The target was the ferredoxin subunit of bacterial 3-phenylpropionate/cinnamic acid dioxygenase.

Target sequence: MSFTDVCSVSDVPSDAGLRIDTGPEAVAVFKIDGDFYAIEDKCPHGDWSLSDGYLDGGLIECSLHMAKFCVKTGKVCAPPAIRDVKVFPIKVVGDRVLIDLEPEAGI

Starting nanobody, numbered sequentially along the chain: DVQLVESGGGLVQAGGSLRVSCAASGRTSSIVAMGWFRQAPGKEREFVAAIAWRNDRTYYADSVKGRFTISRDSAKNTVYLQMNSLKPEDTAVYYCAAAAPRYDSSGYSSGLEKYWGQGTQVTVSS

Backbone model:
Amino acid sequence: MSFTDVCSVSDVPSDAGLRIDTGPEAVAVFKIDGDFYAIEDKCPHGDWSLSDGYLDGGLIECSLHMAKFCVKTGKVCAPPAIRDVKVFPIKVVGDRVLIDLEPEAGI
Amino acid sequence: DVQLVESGGGLVQAGGSLRVSCAASGRTSSIVAMGWFRQAPGKEREFVAAIAWRNDRTYYADSVKGRFTISRDSAKNTVYLQMNSLKPEDTAVYYCAAAAPRYDSSGYSSGLEKYWGQGTQVTVSS
């Protein structure tokens, strides 16, 4: 497990995600009620960034495919989603957001 | 509710250029993306291009990459599609689309297929 400093807390919008694509796969960062969450950014259905989707009530909806995911758990919340999205370890240290961009590398 | 009005379609020779536009009105504050689909006679409607409203990130179908450019004017809630190096295969009705949320008790969608314009014809002659 290797946390990488990816952004400040103020970089993360309250009504959308922030895309982090400095690791082996893109990660979407969300701020929900003051807490931070990180999930797989690529919609399982195709080339749409979940950070660009509609965020409401802790659910992110892909604009192109209408799939919905729980930001906190990565779990599918509505069809037509075909699988859950990956969740990434995340923490805040001071005003910095740190993410383990390769959580499965240390299995 | 969101209303979409396309304009700028027409007839153009192959290799030419054309710009279509789409103005959004109504409940536009909830728009998260706008884009374009097209439908040629006898074919299914297909995705062409989209732009995310918050950060202007753009998405293109492979068939139009490098030839088409989507852009927007946020002050007017208007999206543009600049179509260059047009081919007869680009002939279609071009539909503006908007992704905007609707909250209801069940079965809702906020995706790009939620709101459609009436379409504008683009015809590319050889």

All structures and binding outcomes here were predicted by computation, and none was measured.

## Candidate 1: CDR2 and CDR3

Arg54Pro + Asn55Arg + Arg57Ser + Ser110Arg replaced polar contacts in two binder loops. Arg54 had formed a salt bridge with target Asp15, Asn55 and Arg57 had engaged target Asp52, and Ser110 had hydrogen-bonded to target Glu61. The candidate scored far below its parent, the starting design, and was dropped. No reliable binding mode emerged. Losing the salt bridges probably hurt, though no swap could be blamed individually.

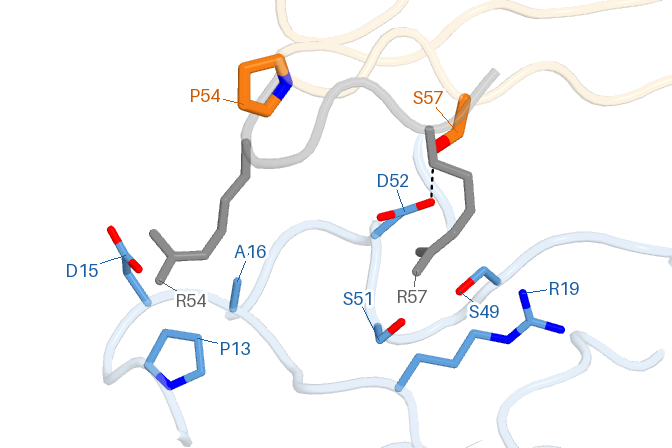
Arg57Ser and Arg54Pro near target Asp15, Arg19 and Asp52, with old side chains gray, new ones orange and target residues blue. Dashes in these pictures mark polar contacts in a single prediction; the text counts only contacts that most of the models share.

## Candidate 2: position 55

Asn55Gln lengthened the CDR2 amide that had hydrogen-bonded to target Asp52. Predicted affinity was higher, and this became the parent. Gln55 only grazed target Gly17 and Asp52, while binder Arg57 gained contact with target Ser49. The hydrogen bond seemed dispensable, but the contacts did not clearly explain the gain.

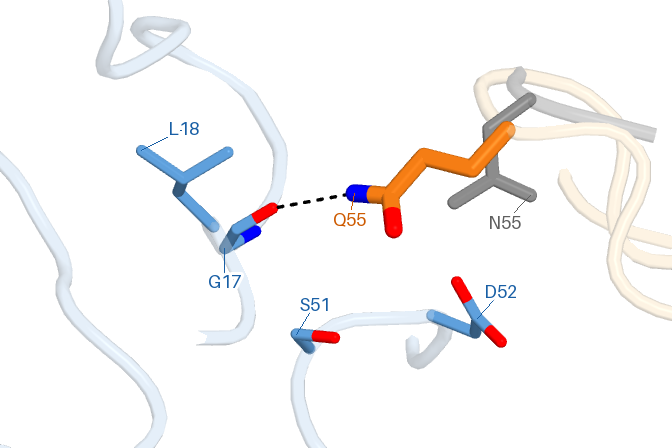
Asn55Gln beside target Gly17 and Asp52.

## Candidate 3: CDR2 and CDR3

In Arg54Leu + Tyr59Trp + Pro101Ile + Tyr103His, the outgoing Arg54 had paired with target Asp15, and Tyr59 had hydrogen-bonded to target Ser49 and Asp52. Pro101 had rested on target Tyr54, and Tyr103 had hydrogen-bonded to that ring's residue and to target Asp56. This was expected to be a much weaker binder, so the parent stayed. Its placement was uncertain, plausibly because leucine has no charge and tryptophan lacks tyrosine's hydroxyl.

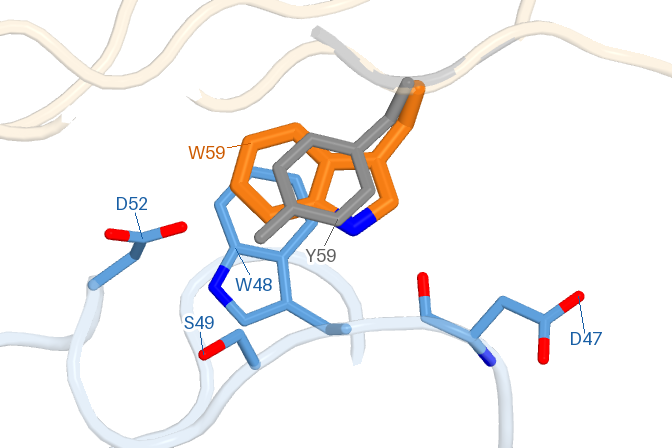
Tyr59Trp laid onto the parent's pose, with target Trp48, Ser49 and Asp52.

## Candidate 4: positions 55, 109, 110 and 113

Gln55Lys + Ser109Leu + Ser110Arg + Glu113Tyr mainly altered CDR3. Gln55 and Ser109 had made only glancing contacts, Ser110 had hydrogen-bonded to target Glu61, and Glu113 had lain against target Met66. Predicted affinity was far lower, and the swaps were discarded. The complex could not be modelled with confidence; the added bulk may have disrupted the loop.

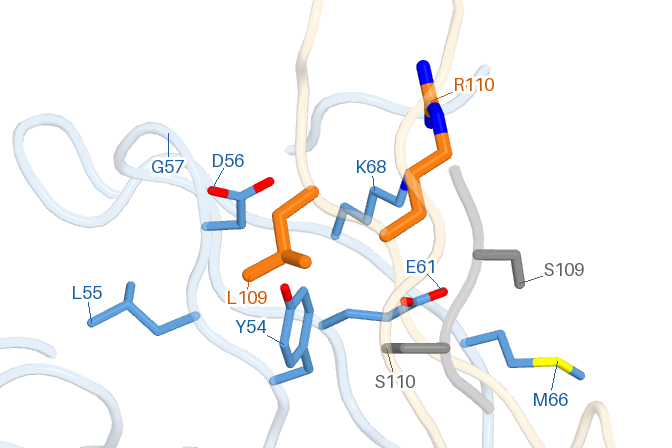
Ser110Arg and Ser109Leu laid onto the parent's pose, near target Tyr54, Glu61 and Lys68.

## Candidate 5: position 111

Gly111Ala added a methyl group where CDR3 had brushed target Glu61, Ser63 and Met66. It scored far below the parent and was dropped, with no dependable pose. Glycine fits tight spaces and permits backbone angles that other residues resist, and either property may have mattered.

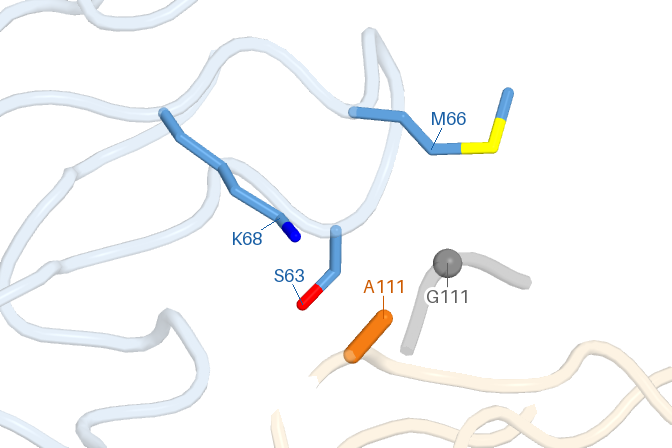
Gly111Ala laid onto the parent's pose, near target Ser63, Met66 and Lys68.

## Candidate 6: position 113

Glu113Phe put an aromatic ring in place of the CDR3 acid lying against target Met66. A much weaker binder was predicted, and the parent stood. No convincing pose was found. Phenylalanine usually packs well with methionine, so perhaps this version of the loop could not position the ring.

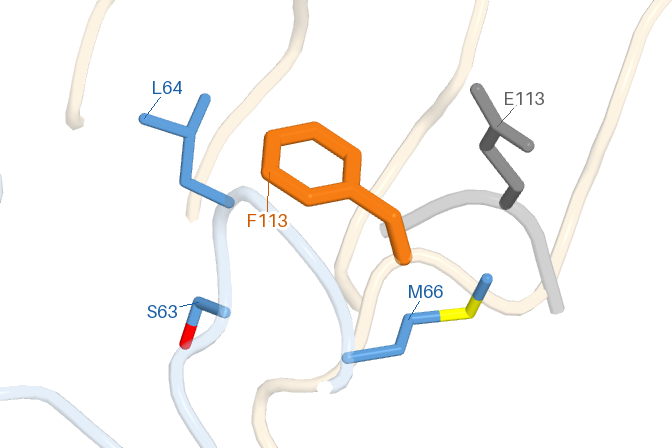
Glu113Phe near target Ser63, Leu64 and Met66.

## Candidate 7: positions 111 and 112

Gly111Ala + Leu112Val changed neighbors in CDR3. Gly111 had touched the target lightly, whereas Leu112 had packed against target Trp48 and made a backbone hydrogen bond with target Ser63. The pair scored far below the parent and was set aside without a reliable pose. Gly111Ala had been damaging alone, so the result said little about valine.

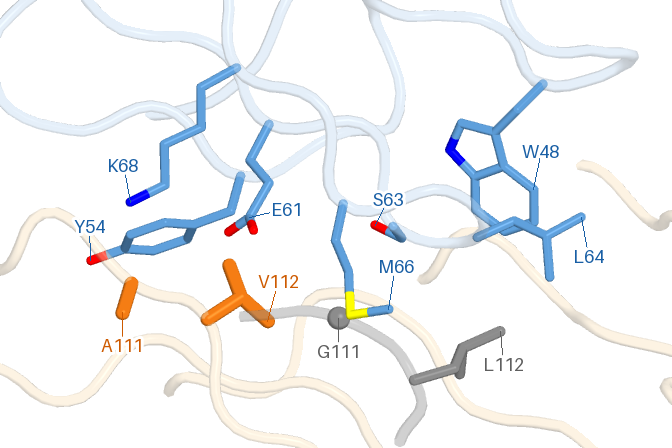
Leu112Val and Gly111Ala laid onto the parent's pose, near target Trp48, Ser63 and Met66.

## Candidate 8: positions 54 and 99

Arg54Ala + Ala99His removed the CDR2 salt bridge to target Asp15 and enlarged a CDR3 residue that had skimmed target Ser63. Predicted affinity fell sharply, leaving the parent in place. The pose was unresolved, and either the missing charge or crowding by histidine could have been responsible.

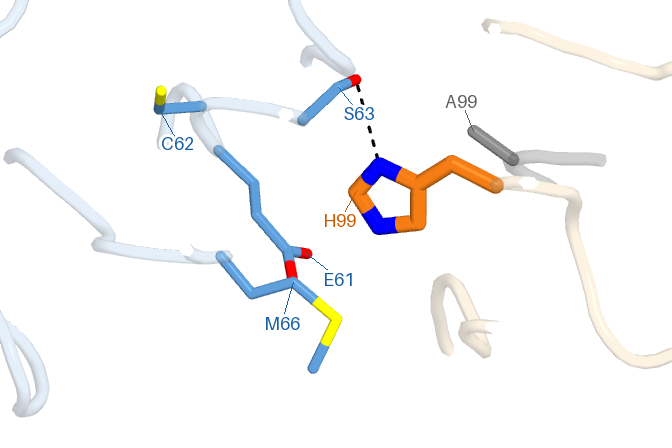
Ala99His near target Glu61, Ser63 and Met66.

## Candidate 9: position 59

Tyr59Val replaced a CDR2 ring that had packed against target Asp47 and Trp48 while hydrogen-bonding to target Asp52 and the Ser49 backbone. The candidate was expected to bind much more weakly and was dropped. It had no trustworthy pose. Valine offers neither the flat surface nor the hydroxyl, so this lone swap suggested that the site needed tyrosine's combination of packing and polarity.

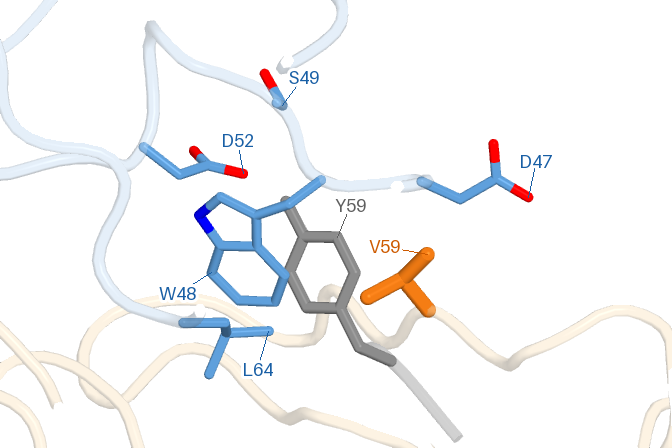
Tyr59Val beside target Asp47, Trp48, Ser49 and Asp52.

## Candidate 10: position 57

Arg57Ile removed a CDR2 charge that had paired with target Asp52 while sitting close to the like-charged target Arg19. It scored far below the parent, which was retained. With no credible pose, the likely reading was that the salt bridge was worth more than any relief from repulsion.

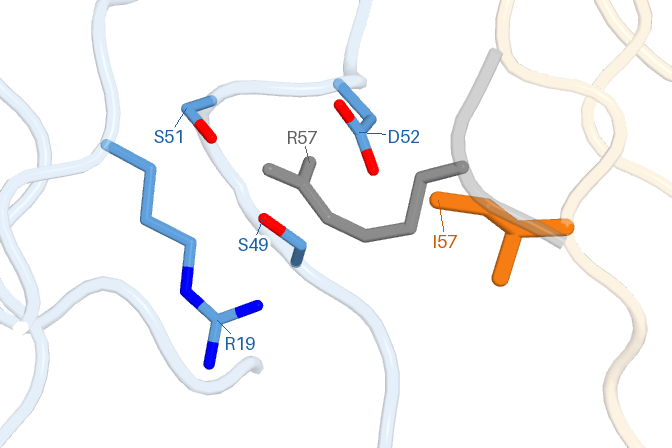
Arg57Ile near target Arg19 and Asp52.

## Candidate 11: all three loops

Val32Ile + Ala50Gly + Gln55Asn + Ser110His spanned the binding surface. Val32 had grazed target Tyr54, Ala50 had packed against target Trp48, Gln55 had brushed target Asp52, and Ser110 had hydrogen-bonded to target Glu61. This candidate scored above the parent and replaced it.

Ile32 now packed against target Tyr54, and the restored Asn55 regained its hydrogen bond to Asp52. Gly50 and His110 touched the target only lightly, but framework Phe37 and Phe47 gained contacts with target Leu64 and Trp48, respectively. Better hydrophobic packing may have driven the gain, although no swap was isolated.

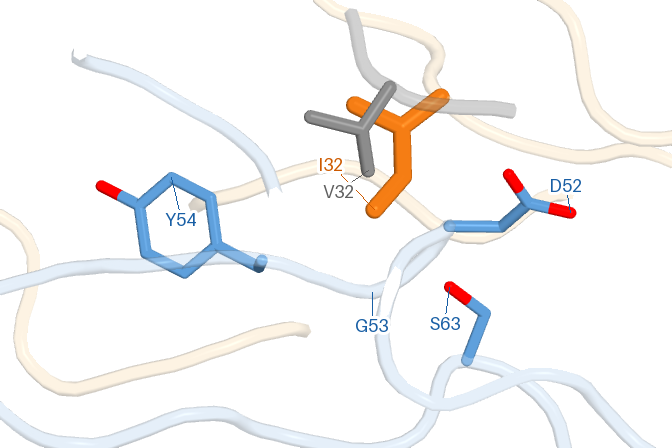
Val32Ile beside target Asp52, Tyr54 and Ser63.

## Candidate 12: positions 112 and 113

Leu112Val + Glu113Phe revisited CDR3. In this parent, Leu112 had lain against target Tyr54, Glu61, Ser63 and Met66, while Glu113 had scarcely reached Met66. Predicted affinity was higher, and both swaps were carried forward.

Val112 kept most of that packing. Phe113 settled against target Trp48, Ser63 and Leu64 and took up the backbone hydrogen bond to Ser63 once made by Leu112. Binder Lys65 also gained a salt bridge with target Asp47. Since Glu113Phe alone had scored poorly in an earlier parent, the ring's value probably depended on Val112, the swaps of candidate 11, or both.

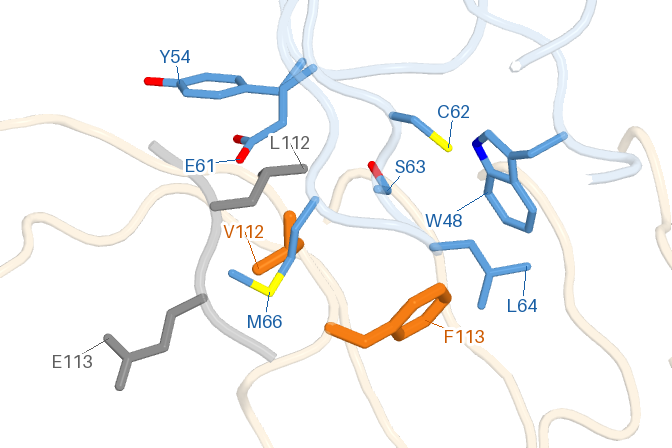
Leu112Val and Glu113Phe near target Trp48, Ser63, Leu64 and Met66.

## Candidate 13: positions 54 and 57

Arg54Glu + Arg57Tyr replaced the CDR2 partners of target Asp15 and Asp52. The result was expected to be a far weaker binder and was not kept. No reliable pose remained. Neither new residue could form a salt bridge with aspartate, and glutamate would probably repel it.

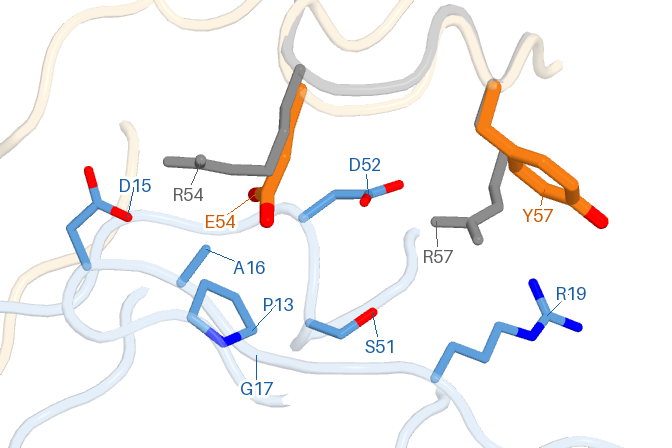
Arg57Tyr and Arg54Glu laid onto the parent's pose, near target Asp15, Arg19 and Asp52.

## Candidate 14: CDR2 and CDR3

Arg54Trp + Asn55His + Ser109Thr + Phe113Tyr enlarged several side chains. Arg54 and Asn55 had engaged target Asp15 and Asp52, Ser109 had hydrogen-bonded to target Tyr54 and Asp56, and Phe113 had rested on target Trp48 and Leu64. The candidate scored far below the parent and was discarded. Its pose was uncertain, and the loss of Arg54 was again a plausible but unisolated cause.

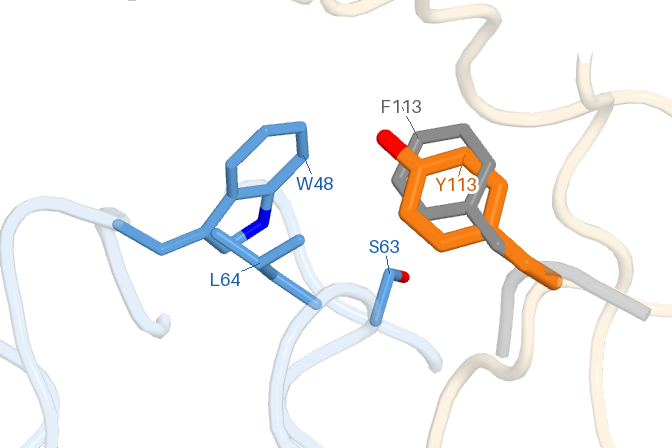
Phe113Tyr laid onto the parent's pose, with target Trp48, Ser63 and Leu64.

## Candidate 15: all three loops

With Ile32Asp + Tyr59Asn + Ser109Asp + Gly111Leu, the binder exchanged residues that had contacted target Tyr54 (Ile32), Trp48 and Asp52 (Tyr59), Asp56 (Ser109), and Glu61 and Ser63 (the Gly111 backbone). Predicted affinity was much lower, and the parent stayed. No binding mode was convincing. The candidate had lost both Tyr59 and Gly111, each sensitive to a lone swap, and the new acids may have been repelled by this acidic surface.

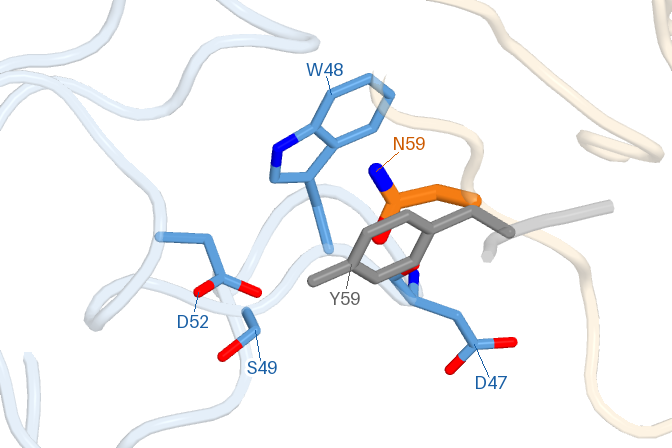
Tyr59Asn near target Asp47, Trp48, Ser49 and Asp52.

## Candidate 16: position 114

Lys114Gln neutralized a CDR3 residue with no persistent target contact. The candidate was expected to be a stronger binder and became the parent. Gln114 made no steady contact either, and binder Phe113 lost its packing against target Ser63. The contacts did not explain the improvement.

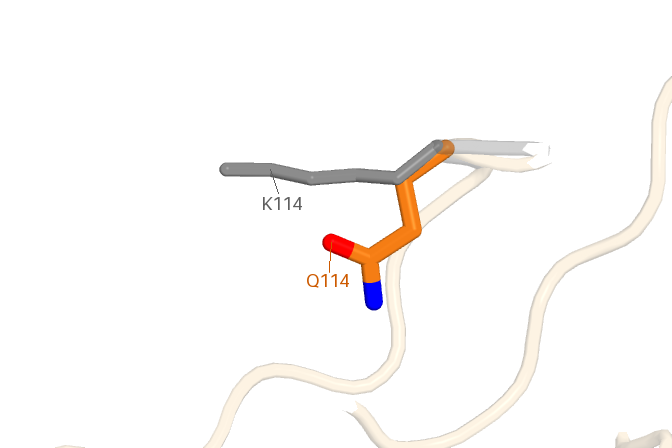
Lys114Gln, with no target residue close enough to be drawn.

## Candidate 17: CDR1 and CDR3

Ile32His + Ser109Arg + Gly111Ala + Phe113Asp altered the binder's contacts with target Tyr54 (Ile32), Asp56 (Ser109), Glu61 and Ser63 (Gly111), and Trp48 and Leu64 (Phe113). It scored far below the parent and was dropped.

The pose shifted. His32 hydrogen-bonded to target Ser63 and Arg109 formed a salt bridge with target Asp56, but Ala111 lost glycine's backbone hydrogen bonds and Asp113 made no lasting contact. The new polar pairings apparently could not make up for the lost backbone and aromatic contacts.

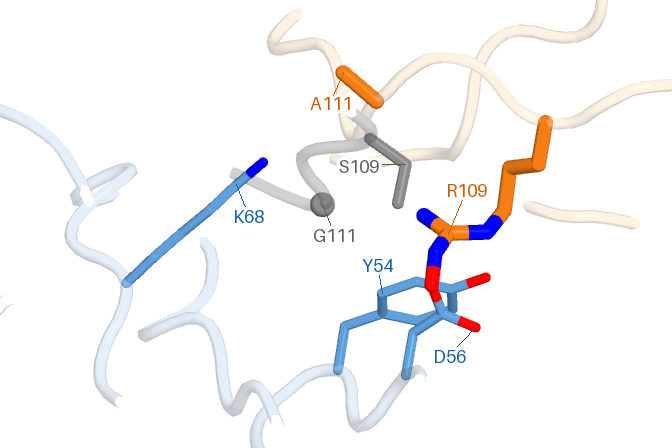
Ser109Arg and Gly111Ala near target Tyr54, Asp56 and Lys68, with the parent laid onto the new pose.

## Candidate 18: positions 57 and 111

Arg57His + Gly111Met replaced the binder's salt bridge partner for target Asp52 and the glycine whose backbone had bonded to target Glu61 and Ser63. Predicted affinity was far lower, and the parent was kept. The pose was unreliable, perhaps because histidine is short and mostly neutral, while methionine would crowd the loop.

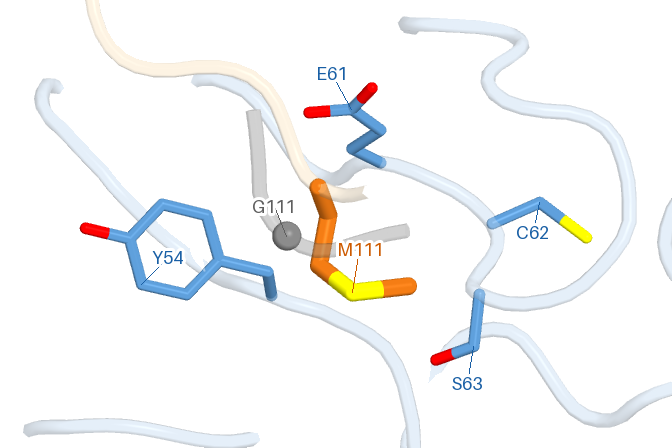
Gly111Met near target Tyr54, Glu61 and Ser63.

## The final design

Candidate 16 was the best overall and scored far above the start, with a confidently predicted interface. It carried Val32Ile + Ala50Gly + Ser110His + Leu112Val + Glu113Phe + Lys114Gln.

Final sequence: DVQLVESGGGLVQAGGSLRVSCAASGRTSSIIAMGWFRQAPGKEREFVAGIAWRNDRTYYADSVKGRFTISRDSAKNTVYLQMNSLKPEDTAVYYCAAAAPRYDSSGYSHGVFQYWGQGTQVTVSS

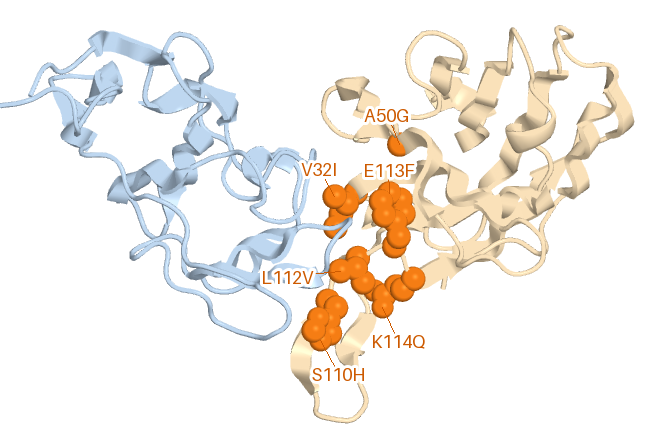
The final complex, with the target pale blue, the binder pale orange and side chains that differ from the start as orange spheres.

## What the predictions favored

In CDR2, the predictions favored Arg54 and Arg57 opposite target Asp15 and Asp52, and Tyr59 for packing against target Trp48 while hydrogen-bonding nearby. Lone swaps supported positions 57 and 59, whereas 54 was only changed in combinations. Position 55 accepted either amide.

They also favored hydrophobic cover: binder Ile32 and Pro101 on target Tyr54, Val112 on target Met66, and Phe113 with the framework phenylalanines around target Trp48 and Leu64. Phe113 was favorable only in a remodelled loop. In the final model, binder Ser109 hydrogen-bonded to target Asp56, His110 to target Glu61, and the Gly111 backbone to target Glu61 and Ser63.

The changes to avoid, by these predictions, were removing either CDR2 arginine, replacing Tyr59, adding a side chain at Gly111, and probably trading the hydrophobic residues at 32 and 113 for acids.